# Substitutions in a minibinder against a Pseudoalteromonas cytidyltransferase-like domain-containing protein

The target was a cytidyltransferase-like domain-containing protein from Pseudoalteromonas.

Target sequence: MTYNDYDWSIVPLEPVPLTMGHINLLNLARHQADNTLIILRHHNNSASPKHLWTQAQSQEMIERWCASQVYVPALKFVQPDAQSSNSDCIELIQSNTSGKKVLLTSSLSACDKFNEYQQNGIDCRFVTPAKDKAGAIIDSSTVQHAFLGEPSLINLQYELKQCLDLGILHYSTYQWLWRYALNIQQNTNTRMAS

Starting binder sequence: MVFRVRILKQDNSYLFFLDDEDGRRYIAYAEYTPRKQFEIYIHDANDDDDRIIAQEVYPAESPGEEEKLKAYIKKVVRELRRR

Here is the predicted structure of the unmutated complex.
């Protein structure tokens, strides 16, 4: 869509892992502006099972999706600290973008912040959450659960394939997660052998 | 049960912010569809995750039935509070 009503679109994401829900937002963001700022909302706290992947791994997943596109998206990444306030995030947006801006999210909890963003010249829009082929709202936790409990590679491959077939994962992310799974198993076998 | 309600309109959709007397907060998103109905998604804003605790369908002749929609959303949230 050449309906570039904005100079920048802004997409806060916590892709742990990247799902078709996140990709839906990225695709809508590309239709709103030629440039997209991605705010990687990622806690460097390894104690939470939600954060099986690092910020760098989450960014790599997005970059691999970008490389799979016929036209490469113009994406810029920022990584606020886990302790960043809303005003810190607004400052981060303002220092990394210019002109007319729209923030897109499918997070209802993020909507509490819309008034503050709009008072700072950042339009905000809630986007209906994407659904998988079974009609369920796509949630990263579905993929996270496949990795919990030290699954066998066979069971993990099955679970990831189901996520791919249901339209929860893009193929580029499915491949990334499978490579990650093989690396985890290799590290586990190395520790057991020593 | 009394709610303080703020509304943000987005084209043919609405965000409702409901605060009850006890300080609990709910956020509801209602999108008007071609089927002449609102699809409604409700979130308990006190939850740490972004879980949708209810999905509802509310028939409406037009997207402009804001007051009837608000009354329905209040009703749904009251039912959720009884659990």

All structures and binding outcomes described here were predicted by computation, and none was measured.

## 1. L15M and H43R

The first candidate changed two strand residues of the binder: L15, which lay against the target's C111 and F114, and H43, which rested on its L108 and S109. Predicted affinity fell sharply, and the starting sequence remained the working design.

No reliable binding arrangement emerged. Both replacements are long and flexible and may have fitted these surfaces poorly, but their effects could not be separated.

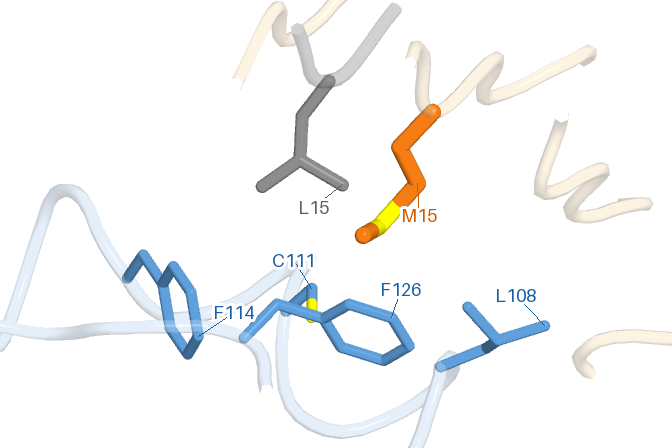
L15M beside target L108, C111, F114 and F126, with the old side chain gray, the new one orange and target residues blue. Each close-up shows one of several predicted models, with close polar atoms joined by dashes; the description keeps to bonds found in a majority of the models.

## 2. L8M and D50A

Binder L8, on the first strand, only grazed target F114, while D50, in a loop, hydrogen-bonded to target S107 and the backbone of L108 and S109. Replacing them brought a large fall in predicted affinity, and neither substitution was kept.

Again the complex could not be modelled with confidence. Alanine cannot make the carboxylate's hydrogen bonds, a plausible explanation, although L8M may have contributed.

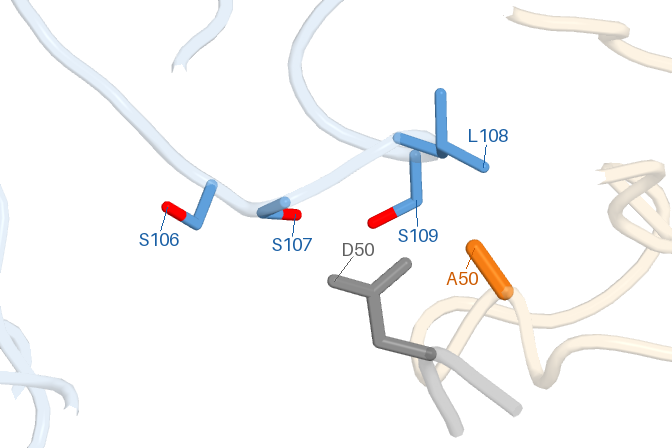
D50A, laid onto the earlier design's pose, with target S106, S107, L108 and S109.

## 3. A28V and Q55V

In the binder's third strand, A28 had no persistent contact with the target; in the fifth, Q55 brushed target I137. Predicted affinity rose, and this candidate became the working design.

The valines added no contacts, and binder I52 lost touch with target L108, so the interface did not explain the gain. Valine favors strands and may have steadied the binder's sheet.

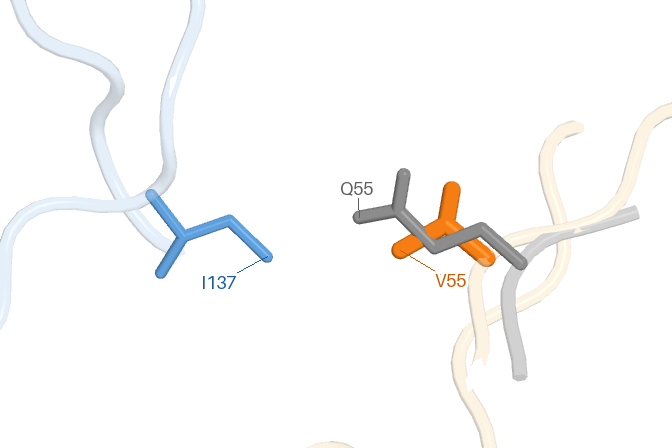
Q55V beside target I137.

## 4. R4K and L8Y

Both substitutions lay in the binder's first strand, where R4 made no lasting target contact and L8 now sat against target F114. The pair raised predicted affinity and was carried forward.

K4 stayed clear of the interface. Y8 kept the F114 contact, extended onto target Q118, and hydrogen-bonded to both Q118 and the backbone of target C124. A ring tipped with a hydroxyl suits a hydrophobic patch with polar partners at its edge, making L8Y the likelier contributor, though it was not tested alone.

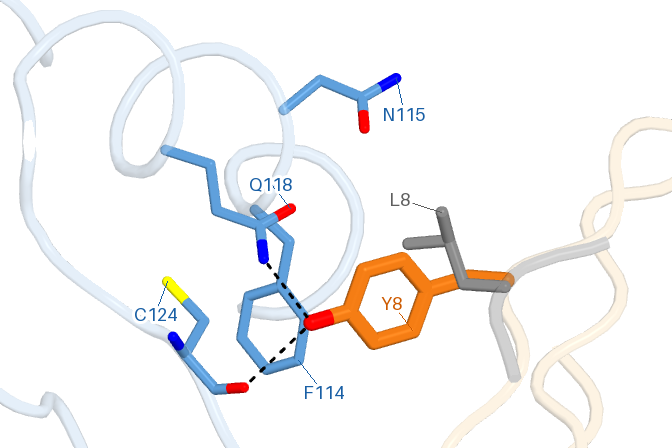
L8Y with target F114, N115, Q118 and C124.

## 5. E21D and A71E

Neither E21, in a binder loop, nor A71, in its helix, engaged the target. Predicted affinity held about level, so the working design stood.

The new acidic side chains also found no partners. Binder R25 stopped packing against target D112, at no apparent cost.

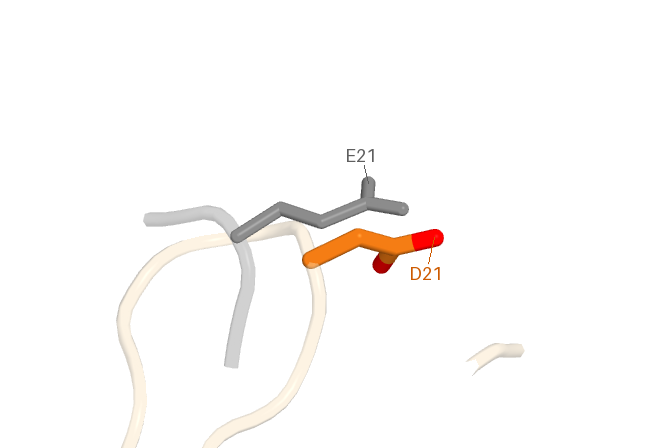
E21D, with no target residue near enough to draw.

## 6. Y8W and E31P

Binder Y8 was hydrogen-bonded to target Q118 and C124 and packed against F114 and Q118. E31, on the third strand, lay against target T128 and hydrogen-bonded to it. With these two replaced, predicted affinity fell, and the candidate was dropped.

W8 preserved the packing but lost the hydrogen bonds, and P31 scarcely reached T128. New hydrogen bonds from binder Y29 and D50 evidently did not compensate. The missing polar contacts could account for the fall, as could strain from placing proline in a strand.

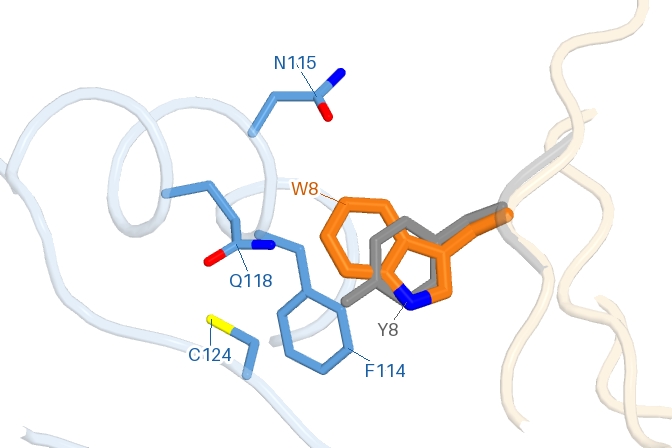
Y8W with target F114, N115, Q118 and C124.

## 7. D11E and I52Y

This candidate altered two binder loop residues: D11, which formed a salt bridge with target R125, and I52, which touched target I137. The result was a fall in predicted affinity, and the working design was retained.

Y52 reached further than isoleucine, contacting target L108, P129 and I137 and hydrogen-bonding to the S106 backbone. E11, despite keeping its charge, lost the salt bridge. Its extra methylene may have misplaced the carboxylate, although the bulkier tyrosine could also have carried a cost.

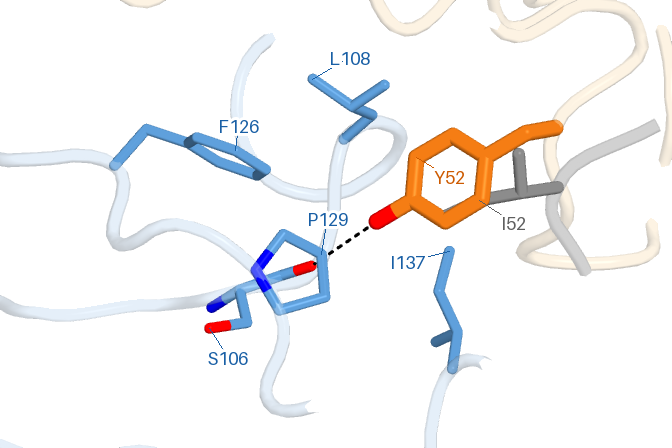
I52Y with target S106, L108, F126, P129 and I137.

## 8. H43Y and D50Y

Binder H43 rested on target L108 and S109, while D50 hydrogen-bonded to S107 and S109, including the latter's backbone. Predicted affinity fell steeply with tyrosine at both positions, and neither was adopted.

The candidate had no dependable placement on the target. The larger rings probably crowded this site, besides removing the carboxylate that engaged the serines.

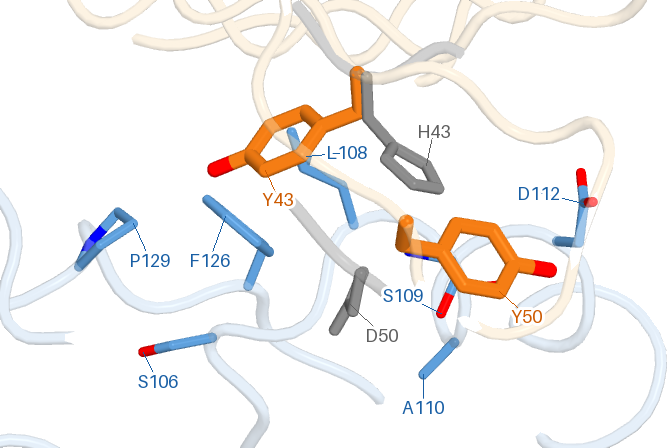
D50Y and H43Y, laid onto the earlier design's pose, with target residues including S106, L108, S109 and D112.

## 9. D19T and L69A

D19, on the binder's second strand, and L69, in its helix, both lacked stable target contacts. Here predicted affinity rose, and the two substitutions joined the working design.

Neither new residue engaged the target. Elsewhere, binder Y41 gained a hydrogen bond to target K131, while binder Y29 and R25 lost packing against T128 and D112, respectively. The benefit was presumably indirect, perhaps through threonine's preference for strands or alanine's for helices.

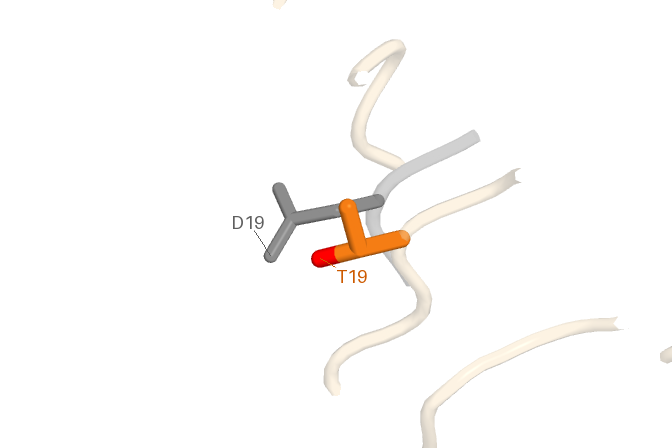
D19T, with no target residue close enough to show.

## 10. I53T and G64D

Binder I53, on the fifth strand, and G64, in a loop, made no regular contact with the target. Predicted affinity was essentially unchanged, and the substitutions were set aside.

Both replacements stayed off the interface. The bond from binder Y41 to target K131 disappeared, along with some contacts of binder D50, suggesting that those particular interactions were individually dispensable.

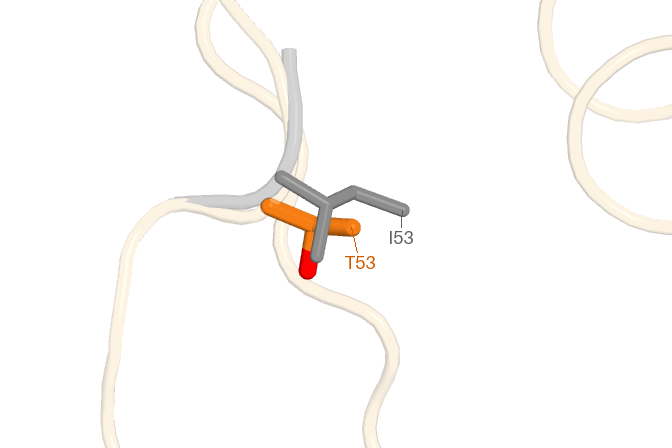
I53T, with no target residue within drawing range.

## 11. H43A and D50E

This pair shortened binder H43, which lay on target L108 and S109, and lengthened D50, the hydrogen-bonding partner of target S107 and S109. A large fall in predicted affinity followed, leaving the working design in place.

A43 touched only L108. E50 still bonded to both serines but lost its packing on S107 and its bond to the S109 backbone, and binder Y41 lost its K131 bond. Similar losses at D50 and Y41 had been tolerated in candidate 10, which cast suspicion on the missing histidine ring without clearing glutamate.

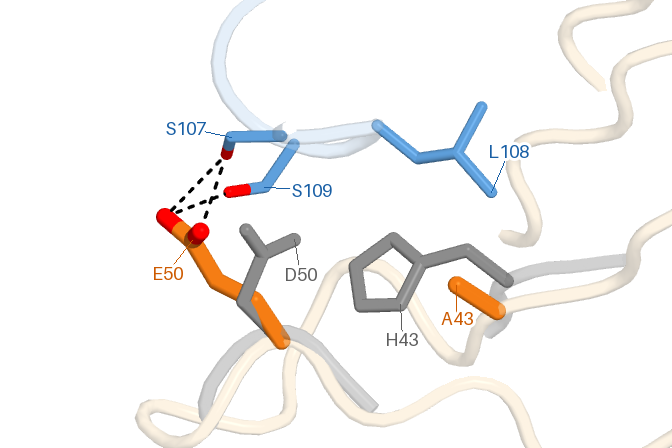
D50E and H43A with target S107, L108 and S109.

## 12. R24H and A71E

R24, on the binder's third strand, and the helical A71 had no sustained target contacts. Changing them made little difference to predicted affinity, and neither change was kept.

H24 and E71 likewise stayed off the target, and binder I52 slipped away from target L108 without evident penalty. As in candidate 5, glutamate seemed tolerated at position 71.

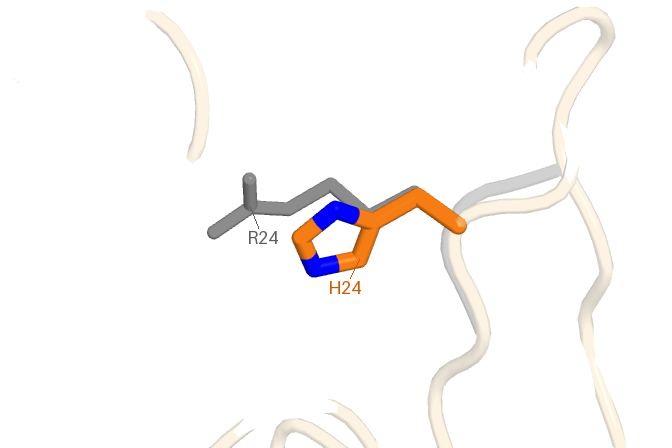
R24H, with no target residue near enough to draw.

## 13. Y32F and R51K

Binder Y32, on the third strand, and R51, in the loop beside D50, did not consistently touch the target. Predicted affinity stayed about the same, as did the working design.

No contacts were gained or lost, as might be expected of conservative substitutions outside the interface.

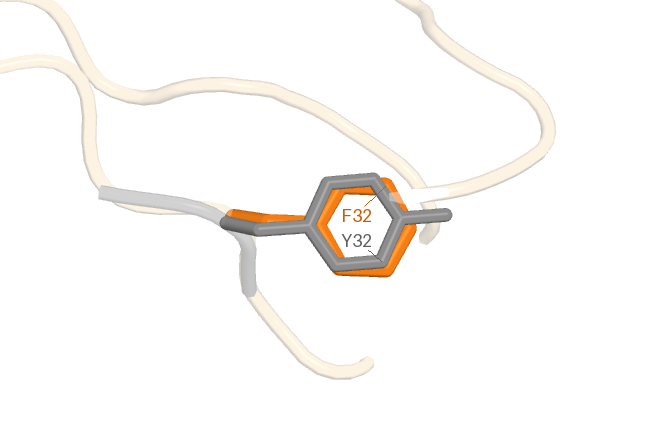
Y32F, with no target residue close enough to show.

## 14. R51K and I53T

These substitutions flanked binder I52, at positions without steady target partners. There was no appreciable shift in predicted affinity, and the candidate was not taken forward.

Neither new side chain engaged the target, but the loop's contacts rearranged. Binder D50 lost its hold on target S107 and the S109 backbone and approached the like-charged target E14. Meanwhile, binder D49 settled against S109 and made a backbone hydrogen bond to it, which may have offset those losses.

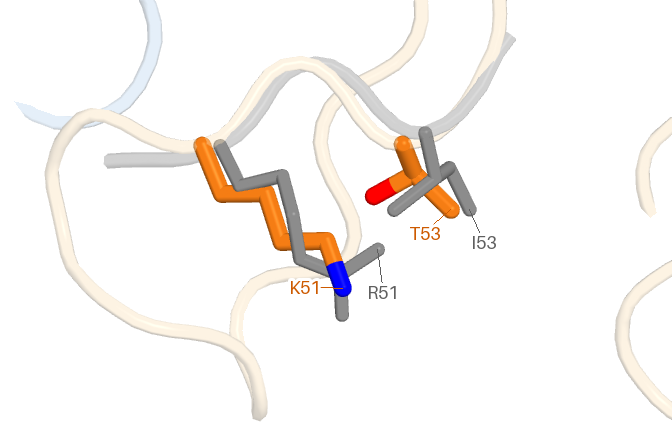
R51K and I53T, with no target residue within drawing range.

## 15. H43K and R51K

Binder H43 lay against target L108 and S109, whereas R51 had no target partner. Predicted affinity fell, and the candidate was discarded.

K43 still touched both residues, so the contacts alone did not explain the fall. Because R51K had appeared harmless in candidates 13 and 14, H43K was the probable cause. A flexible, charged chain may fit this surface less well than a compact ring.

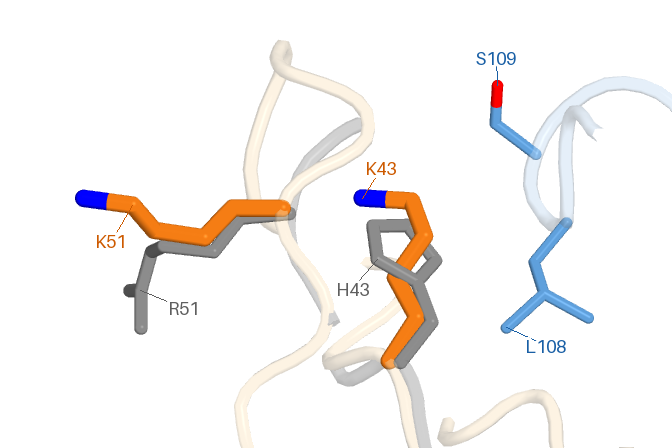
H43K and R51K with target L108 and S109.

## The final design and what the target favors

The best design was candidate 9, carrying R4K, L8Y, D19T, A28V, Q55V and L69A. Its interface was modelled with confidence, and its predicted affinity was far above that of the starting binder.

Final binder sequence: MVFKVRIYKQDNSYLFFLTDEDGRRYIVYAEYTPRKQFEIYIHDANDDDDRIIAVEVYPAESPGEEEKAKAYIKKVVRELRRR

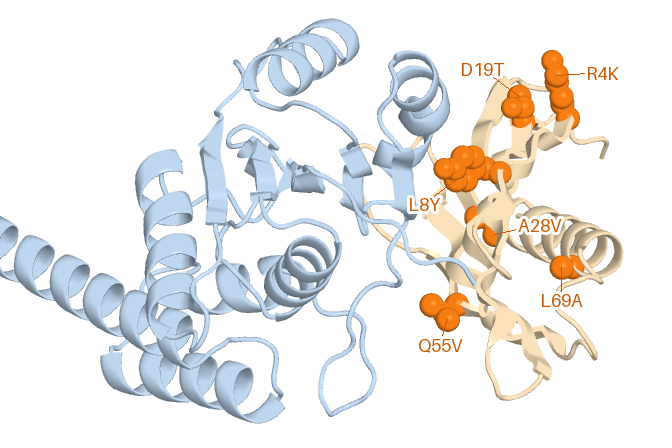
The whole final complex, with the target pale blue, the binder pale orange and side chains that differ from the start as orange spheres.

The predictions favored hydrophobic strand residues, with binder L15 and F17 over target C111, L15 also on F114, I27 on L108 and Y29 on F126. Binder Y41 covered target T128, P129, K131 and I137, and the loop residue I52 spanned L108 and I137. Polar contacts accompanied these: binder D11, R25 and E39 formed salt bridges with target R125, D112 and K131, respectively, while binder Q10 and E31 hydrogen-bonded to the F126 backbone and T128. Many of these positions were never varied, so their importance was inferred from the structure.

The clearest predicted preferences were for tyrosine at binder position 8, combining packing on F114 with hydrogen bonds to Q118 and C124, compact histidine at 43 against L108 and S109, and short, acidic aspartate at 50 beside S107 and S109. Every candidate that replaced H43 or D50 lost predicted affinity, though always with a second substitution present. With the same caveat, the predictions argued against tryptophan at 8, glutamate at 11, methionine at 15, proline at 31 and tyrosine at 52. Away from the interface, most substitutions were neutral, but the favored pairs introduced residues suited to their strand or helix.